The target was the addiction module antidote protein from Gammaproteobacteria.

Target sequence: MTKVNAKRVNEITGDYEAWLISHLKNKKAALAHLQVALDEYQQDGDREAFMLSLRHVAIAQGGIAHLANETHLNRENLYRLLSGKGNPTLETLTTILRGMGMRIKLAVA

Starting antibody Fv, with heavy (H:) and light (L:) chains each numbered sequentially: VH: QVQLVQSGAEVKKPGASVKVSCKAFGYSFAHHRLHWVRQAPGQGLEWVGWIYPLDGDTRYAQKFQGRVTMTRDTSISTAYMELSRLRSDDTAVYYCARNRLSSGFRFHSWGQGTMVTVSS VL: DIQMTQSPSSVSASVGDRVTIACQASQYISNYLNWYQQRPGKAPQLLIYAASSLQSGVPSRFSGSGSGTDFTLTINSLQPEDFATYYCQQDFSLSLTFGGGTKLEIK

All structures and binding effects described here were predicted by computation, and none was measured.

The first variant changed L:Ser93 to Phe and was predicted to bind about as well as the starting design. Both side chains at this CDR-L3 position only grazed target Asp15, so the added ring apparently found no useful surface to cover. The starting sequence remained the working design.

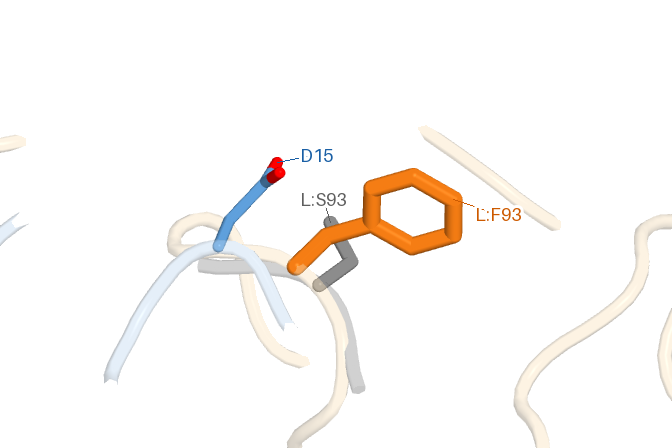
The L:Ser93 to Phe edit beside target Asp15, with the old side chain in gray, the new one in orange and the target in blue. Only one of the repeated predictions is pictured each time, with dashes for its possible hydrogen bonds; the text counts only contacts that most of the models share.

The edit of L:Leu94 to Phe, also in CDR-L3, gave a predicted gain in affinity. Phenylalanine kept the leucine's packing against target Asp15, Tyr16 and Trp19, and its backbone added a hydrogen bond to Asp15. Elsewhere, H:Ser102 gained packing against target His56. A flat ring probably suited the two aromatic neighbours better than a branched side chain did. The edit was carried forward.

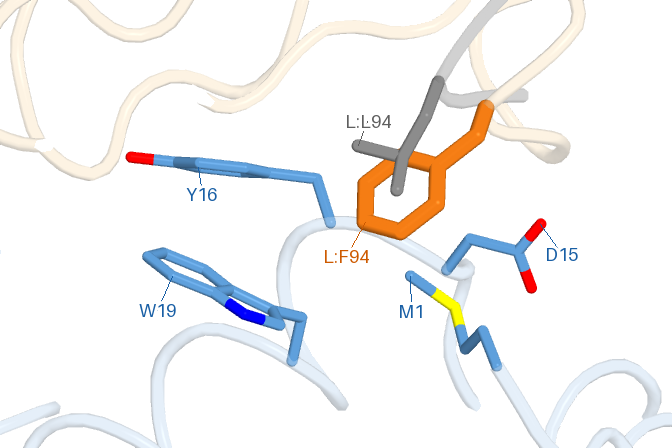
The L:Leu94 to Phe edit with target Asp15, Tyr16 and Trp19.

Changing H:Gly26 to Asp together with L:Tyr32 to Asn hurt predicted binding. The CDR-H1 position only brushed target Gln43 in either form. In CDR-L1, however, the tyrosine had rested against target Thr13 and Gly14 and hydrogen-bonded to Glu17 and the Gly14 backbone, whereas the shorter asparagine made no lasting contact. That loss was the likelier cause, although the edits were not separated. Neither was kept.

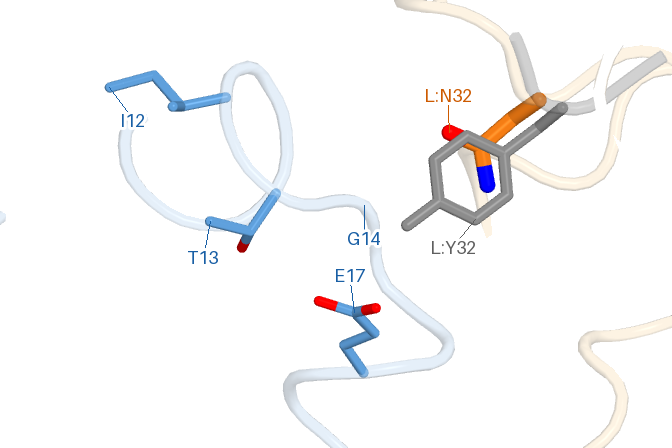
The L:Tyr32 to Asn edit with target Ile12, Thr13, Gly14 and Glu17.

For the variant combining H:Ser28 to Thr, H:Leu101 to Val, H:Gly104 to Asn and L:Phe92 to Trp, the computed strength of binding fell sharply. In the working design, H:Ser28 had touched target Val36, H:Leu101 had lain against His33 and Val36, and H:Gly104 had skimmed Tyr16. L:Phe92 had contacted target Gly14 and Asp15. The variant could not be placed reliably on the target, so no new contacts were available to explain the loss, and it was discarded.

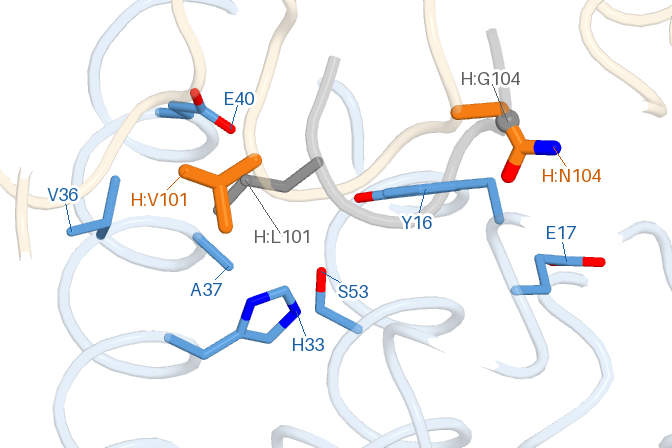
The H:Leu101 to Val and H:Gly104 to Asn edits with target Tyr16, His33, Val36 and nearby residues.

With H:Leu101 to Asp alone, predicted affinity worsened greatly. This CDR-H3 residue gave up its packing against target His33 and Val36, both in a helix, and made only a backbone hydrogen bond to Tyr16. H:Ser28 and H:Tyr52 also lost packing, and H:Ser102 lost its bond to target His33, although H:His32 gained contacts. Placing a carboxylate where a hydrophobic side chain had fitted was probably costly. Leucine was retained.

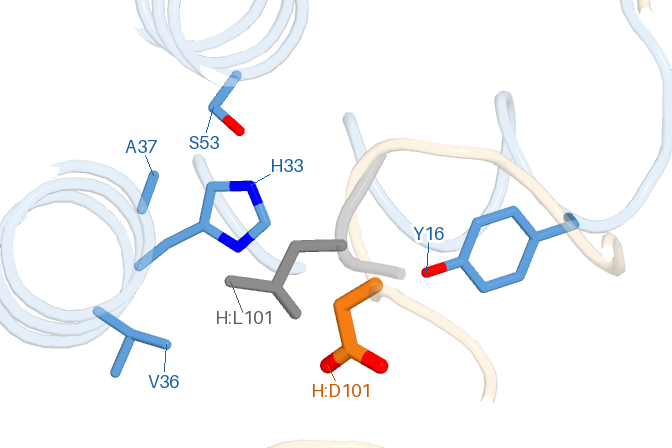
The H:Leu101 to Asp edit with target Tyr16, His33 and Val36.

Compared with the working design, the H:Gly104 to Asp variant was predicted to bind far more weakly. The CDR-H3 glycine had only marginal contact with target Tyr16, and aspartate found no stable partner. Despite new packing by H:Arg33 and H:Phe105, nearby H:Ser102 lost its hydrogen bonds to target His33 and His56. Glycine may have allowed a loop shape or close approach that a side chain disturbed, and it stayed in place.

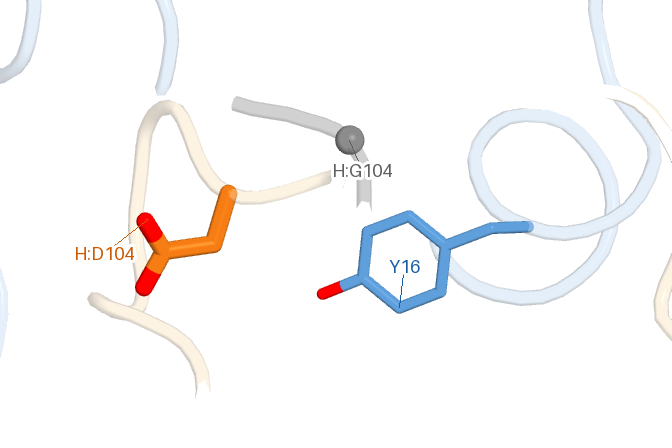
The H:Gly104 to Asp edit beside target Tyr16.

The edit of L:Phe92 to Asn brought a predicted loss in affinity. The main-chain hydrogen bond between this CDR-L3 residue and target Asp15 survived, but packing against Gly14 disappeared, and L:Tyr32 lost its bonds to target Gly14 and Glu17. A hydrophobic side chain here may have helped seat both light-chain loops on the target. The edit was not adopted.

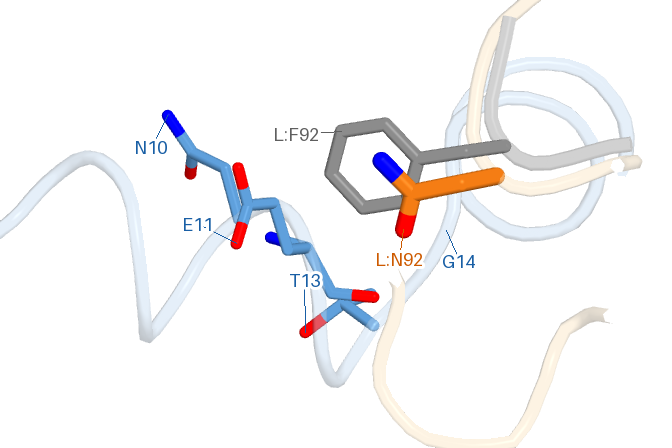
The L:Phe92 to Asn edit with target Asn10, Glu11, Thr13 and Gly14.

Changing H:Arg59 to Phe, H:Arg98 to Lys, H:Leu101 to Tyr and H:Ser102 to His hurt modelled binding severely. Neither residue at H:59 engaged the target steadily, and lysine preserved the salt bridge to target Glu40. Tyrosine still lay against target His33 and Val36, adding a backbone bond to Glu40. The serine had hydrogen-bonded to target Tyr16, His33, Ser53 and His56, whereas histidine bonded only to Tyr16 and pressed against Leu20 and His33. Crowding by the two larger CDR-H3 residues was plausible, but no edit was isolated. All four were dropped.

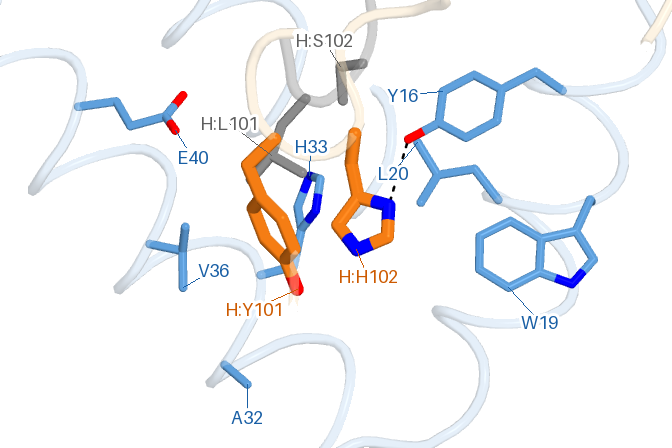
The H:Ser102 to His and H:Leu101 to Tyr edits with target Tyr16, Leu20, His33, Val36 and Glu40.

For the variant carrying H:Gly26 to Gln, H:Ser102 to Trp, H:Gly104 to Trp and L:Phe92 to Tyr, expected binding strength shrank drastically. No dependable arrangement of the complex emerged, so contacts could not be compared. Two tryptophans may have been too bulky for the space that serine and glycine had occupied near target Tyr16, though the other edits could have contributed. The working design was unchanged.

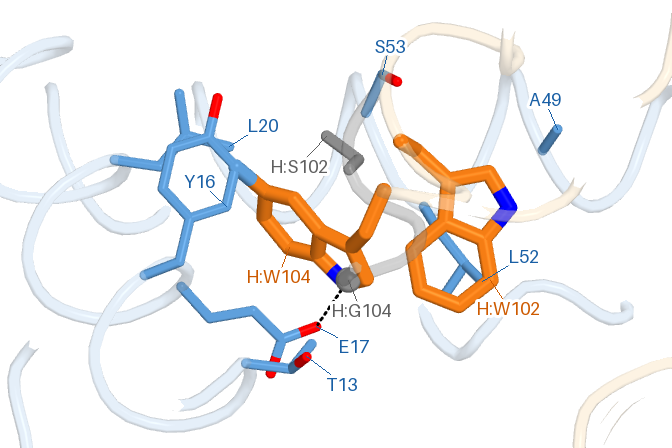
The H:Ser102 to Trp and H:Gly104 to Trp edits with target Tyr16, Leu20, Leu52 and Ser53.

With L:Tyr32 to Leu and L:Phe94 to Tyr, predicted affinity worsened. Leucine, lacking a hydroxyl, lost the bonds to target Gly14 and Glu17 and scarcely reached Thr13 and Gly14. The new tyrosine at L:94 added a bond to the backbone of target Asp15 but no longer packed against Tyr16. Either edit could have been responsible, and both were set aside.

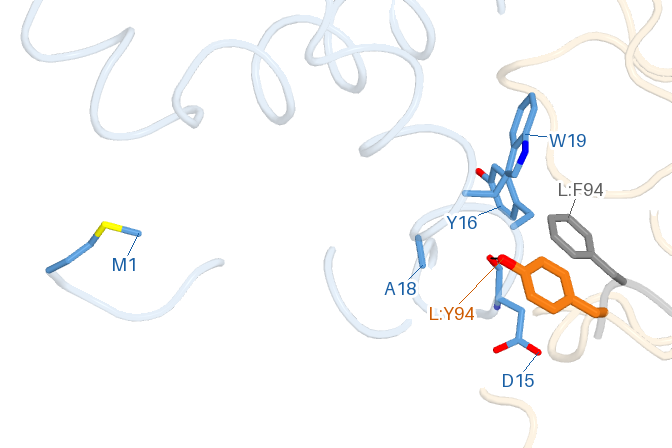
The L:Phe94 to Tyr edit with target Asp15, Tyr16 and Trp19.

Against the working design, the H:Leu101 to His variant was computed to bind much more weakly. Histidine kept the packing against target His33 and Val36, hydrogen-bonded to His33 and made backbone bonds to Tyr16 and Glu40. However, H:Ser102 lost its packing against target Leu52 and its bond to His56, while H:Ser28 parted from target Val36. The extra polar contacts apparently did not compensate for a poorer fit of the loop, so leucine stayed.

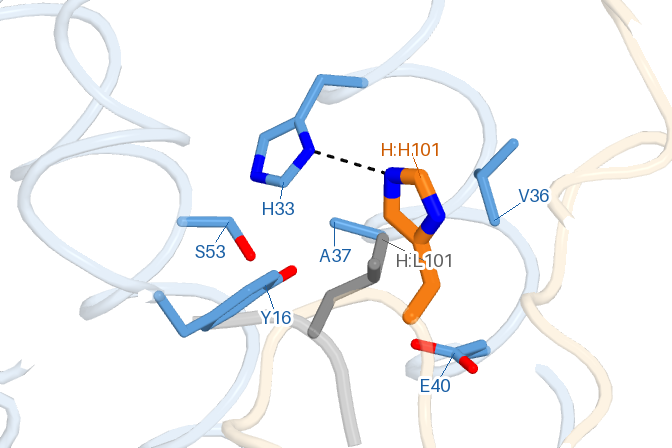
The H:Leu101 to His edit with target Tyr16, His33, Val36 and Glu40.

The edit of H:Ser28 to Asn, in CDR-H1, gave a predicted loss in affinity. Both residues sat against target Val36, and H:His32 gained packing against target Glu40, so the contacts did not explain the result. Serine was kept.

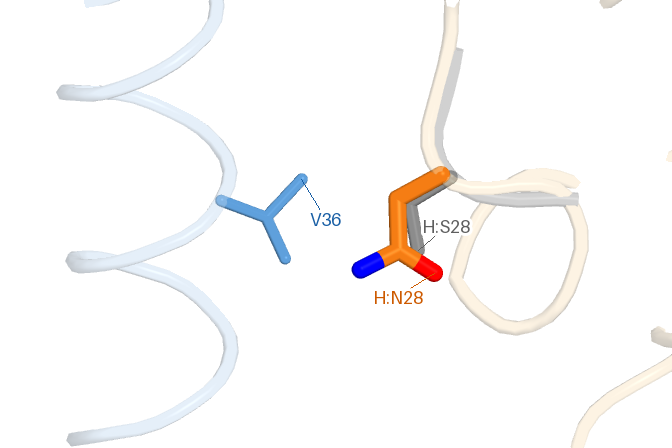
The H:Ser28 to Asn edit beside target Val36.

Changing H:Arg100 to Asp and H:Phe105 to Pro, both in CDR-H3, helped predicted binding. Aspartate forfeited the arginine's salt bridges to target Asp44 and Asp46, and H:Arg98 lost its bridge to target Glu40. Proline maintained the packing against target Tyr16, while H:Tyr52 gained a hydrogen bond to target His23. These contacts did not readily account for the gain. Proline may have stiffened the loop in a useful shape, but it was not tested alone. Both edits entered the working design.

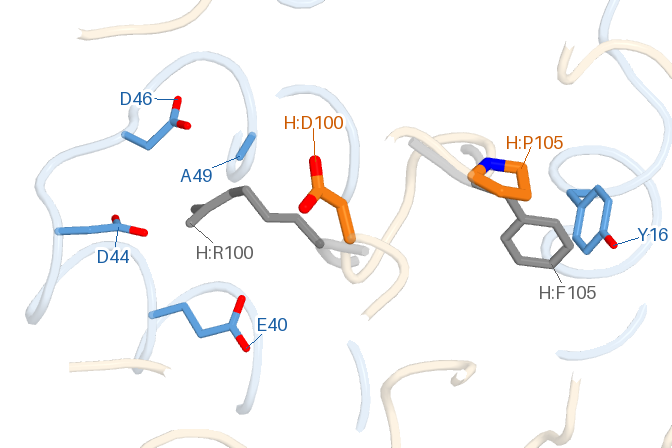
The H:Arg100 to Asp and H:Phe105 to Pro edits with target Tyr16, Glu40, Asp44 and Asp46.

For the variant combining H:His32 to Asn, H:Asp100 to Arg, L:Phe92 to Leu and L:Ser93 to Thr, the modelled strength of binding grew. Where aspartate had lacked a partner, the restored arginine formed salt bridges with target Glu40, Asp44 and Asp46, and H:Arg98 regained its own bridge. H:Asn32 preserved a hydrogen bond to target Glu40. L:Leu92 held on to target Ile12 and the Asp15 backbone but left Gly14, while L:Thr93 remained peripheral. H:Leu101 exchanged target Val36 for Trp19 and Leu20. Better charge pairing with the acidic patch was a plausible contributor, though the credit could not be divided. All four edits were carried forward.

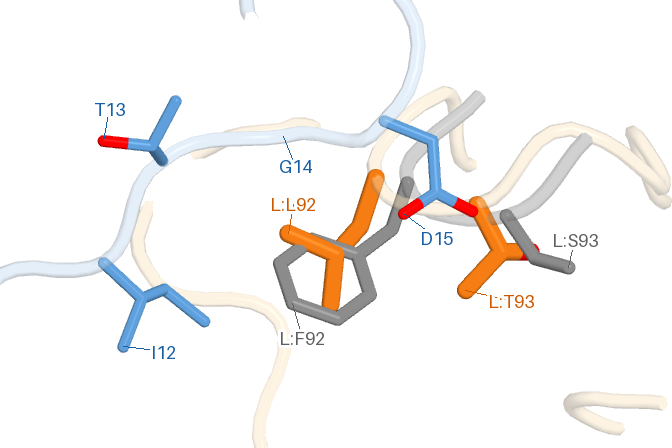
The L:Phe92 to Leu and L:Ser93 to Thr edits with target Ile12, Thr13, Gly14 and Asp15.

With H:Trp50 to Phe, L:Tyr32 to Asn, L:Leu92 to Asn and L:Leu96 to Glu, predicted affinity worsened greatly. In CDR-H2, phenylalanine still met target Tyr16 and Trp19 but lacked the tryptophan's hydrogen bond to Tyr16. L:Asn32 lost the bonds to the backbone of target Ile12 and Gly14, and neither L:Asn92 nor L:Tyr28 retained packing against Ile12. L:Glu96 added a bond to target Tyr16 but brought a charge to a formerly hydrophobic contact. Several penalties may have accumulated, and the variant was rejected.

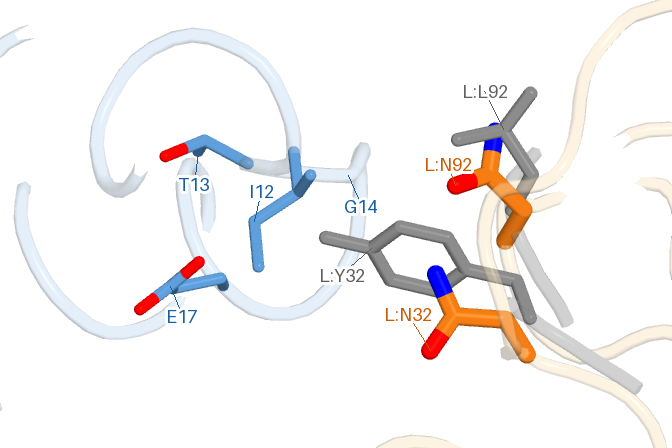
The L:Leu92 to Asn and L:Tyr32 to Asn edits with target Ile12, Thr13, Gly14 and Glu17.

The best design overall differed from the start by H:Asn32, H:Pro105, L:Leu92, L:Thr93 and L:Phe94. It was predicted to bind far better than the start, with a confidently modelled interface.

Final sequence: VH: QVQLVQSGAEVKKPGASVKVSCKAFGYSFAHNRLHWVRQAPGQGLEWVGWIYPLDGDTRYAQKFQGRVTMTRDTSISTAYMELSRLRSDDTAVYYCARNRLSSGPRFHSWGQGTMVTVSS VL: DIQMTQSPSSVSASVGDRVTIACQASQYISNYLNWYQQRPGKAPQLLIYAASSLQSGVPSRFSGSGSGTDFTLTINSLQPEDFATYYCQQDLTFSLTFGGGTKLEIK

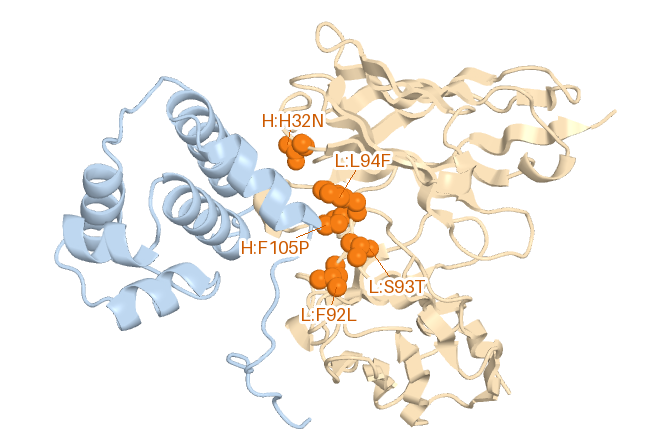
The final complex, with the target in pale blue, the binder in pale orange and side chains differing from the start as orange spheres.

Taken together, the predictions favored hydrophobic and aromatic packing around target Tyr16 and Trp19. Phenylalanine at L:94 was the only gain traced to a single edit, and H:Trp50, H:Tyr52, H:Pro105 and L:Leu96 shared that surface. Against the target's helices, they favored leucine at H:101, glycine at H:104 and, on evidence from combined edits, a small polar serine at H:102. The target loop from Ile12 to Gly14 was best matched by tyrosine at L:32 beside phenylalanine or leucine at L:92. Arginines at H:98 and H:100 complemented target Glu40, Asp44 and Asp46, although one variant improved without those salt bridges.

The predictions disfavored aspartate or histidine at H:101, aspartate at H:104 and asparagine at L:92 or H:28, as well as every combination that enlarged H:Ser102 or replaced L:Tyr32.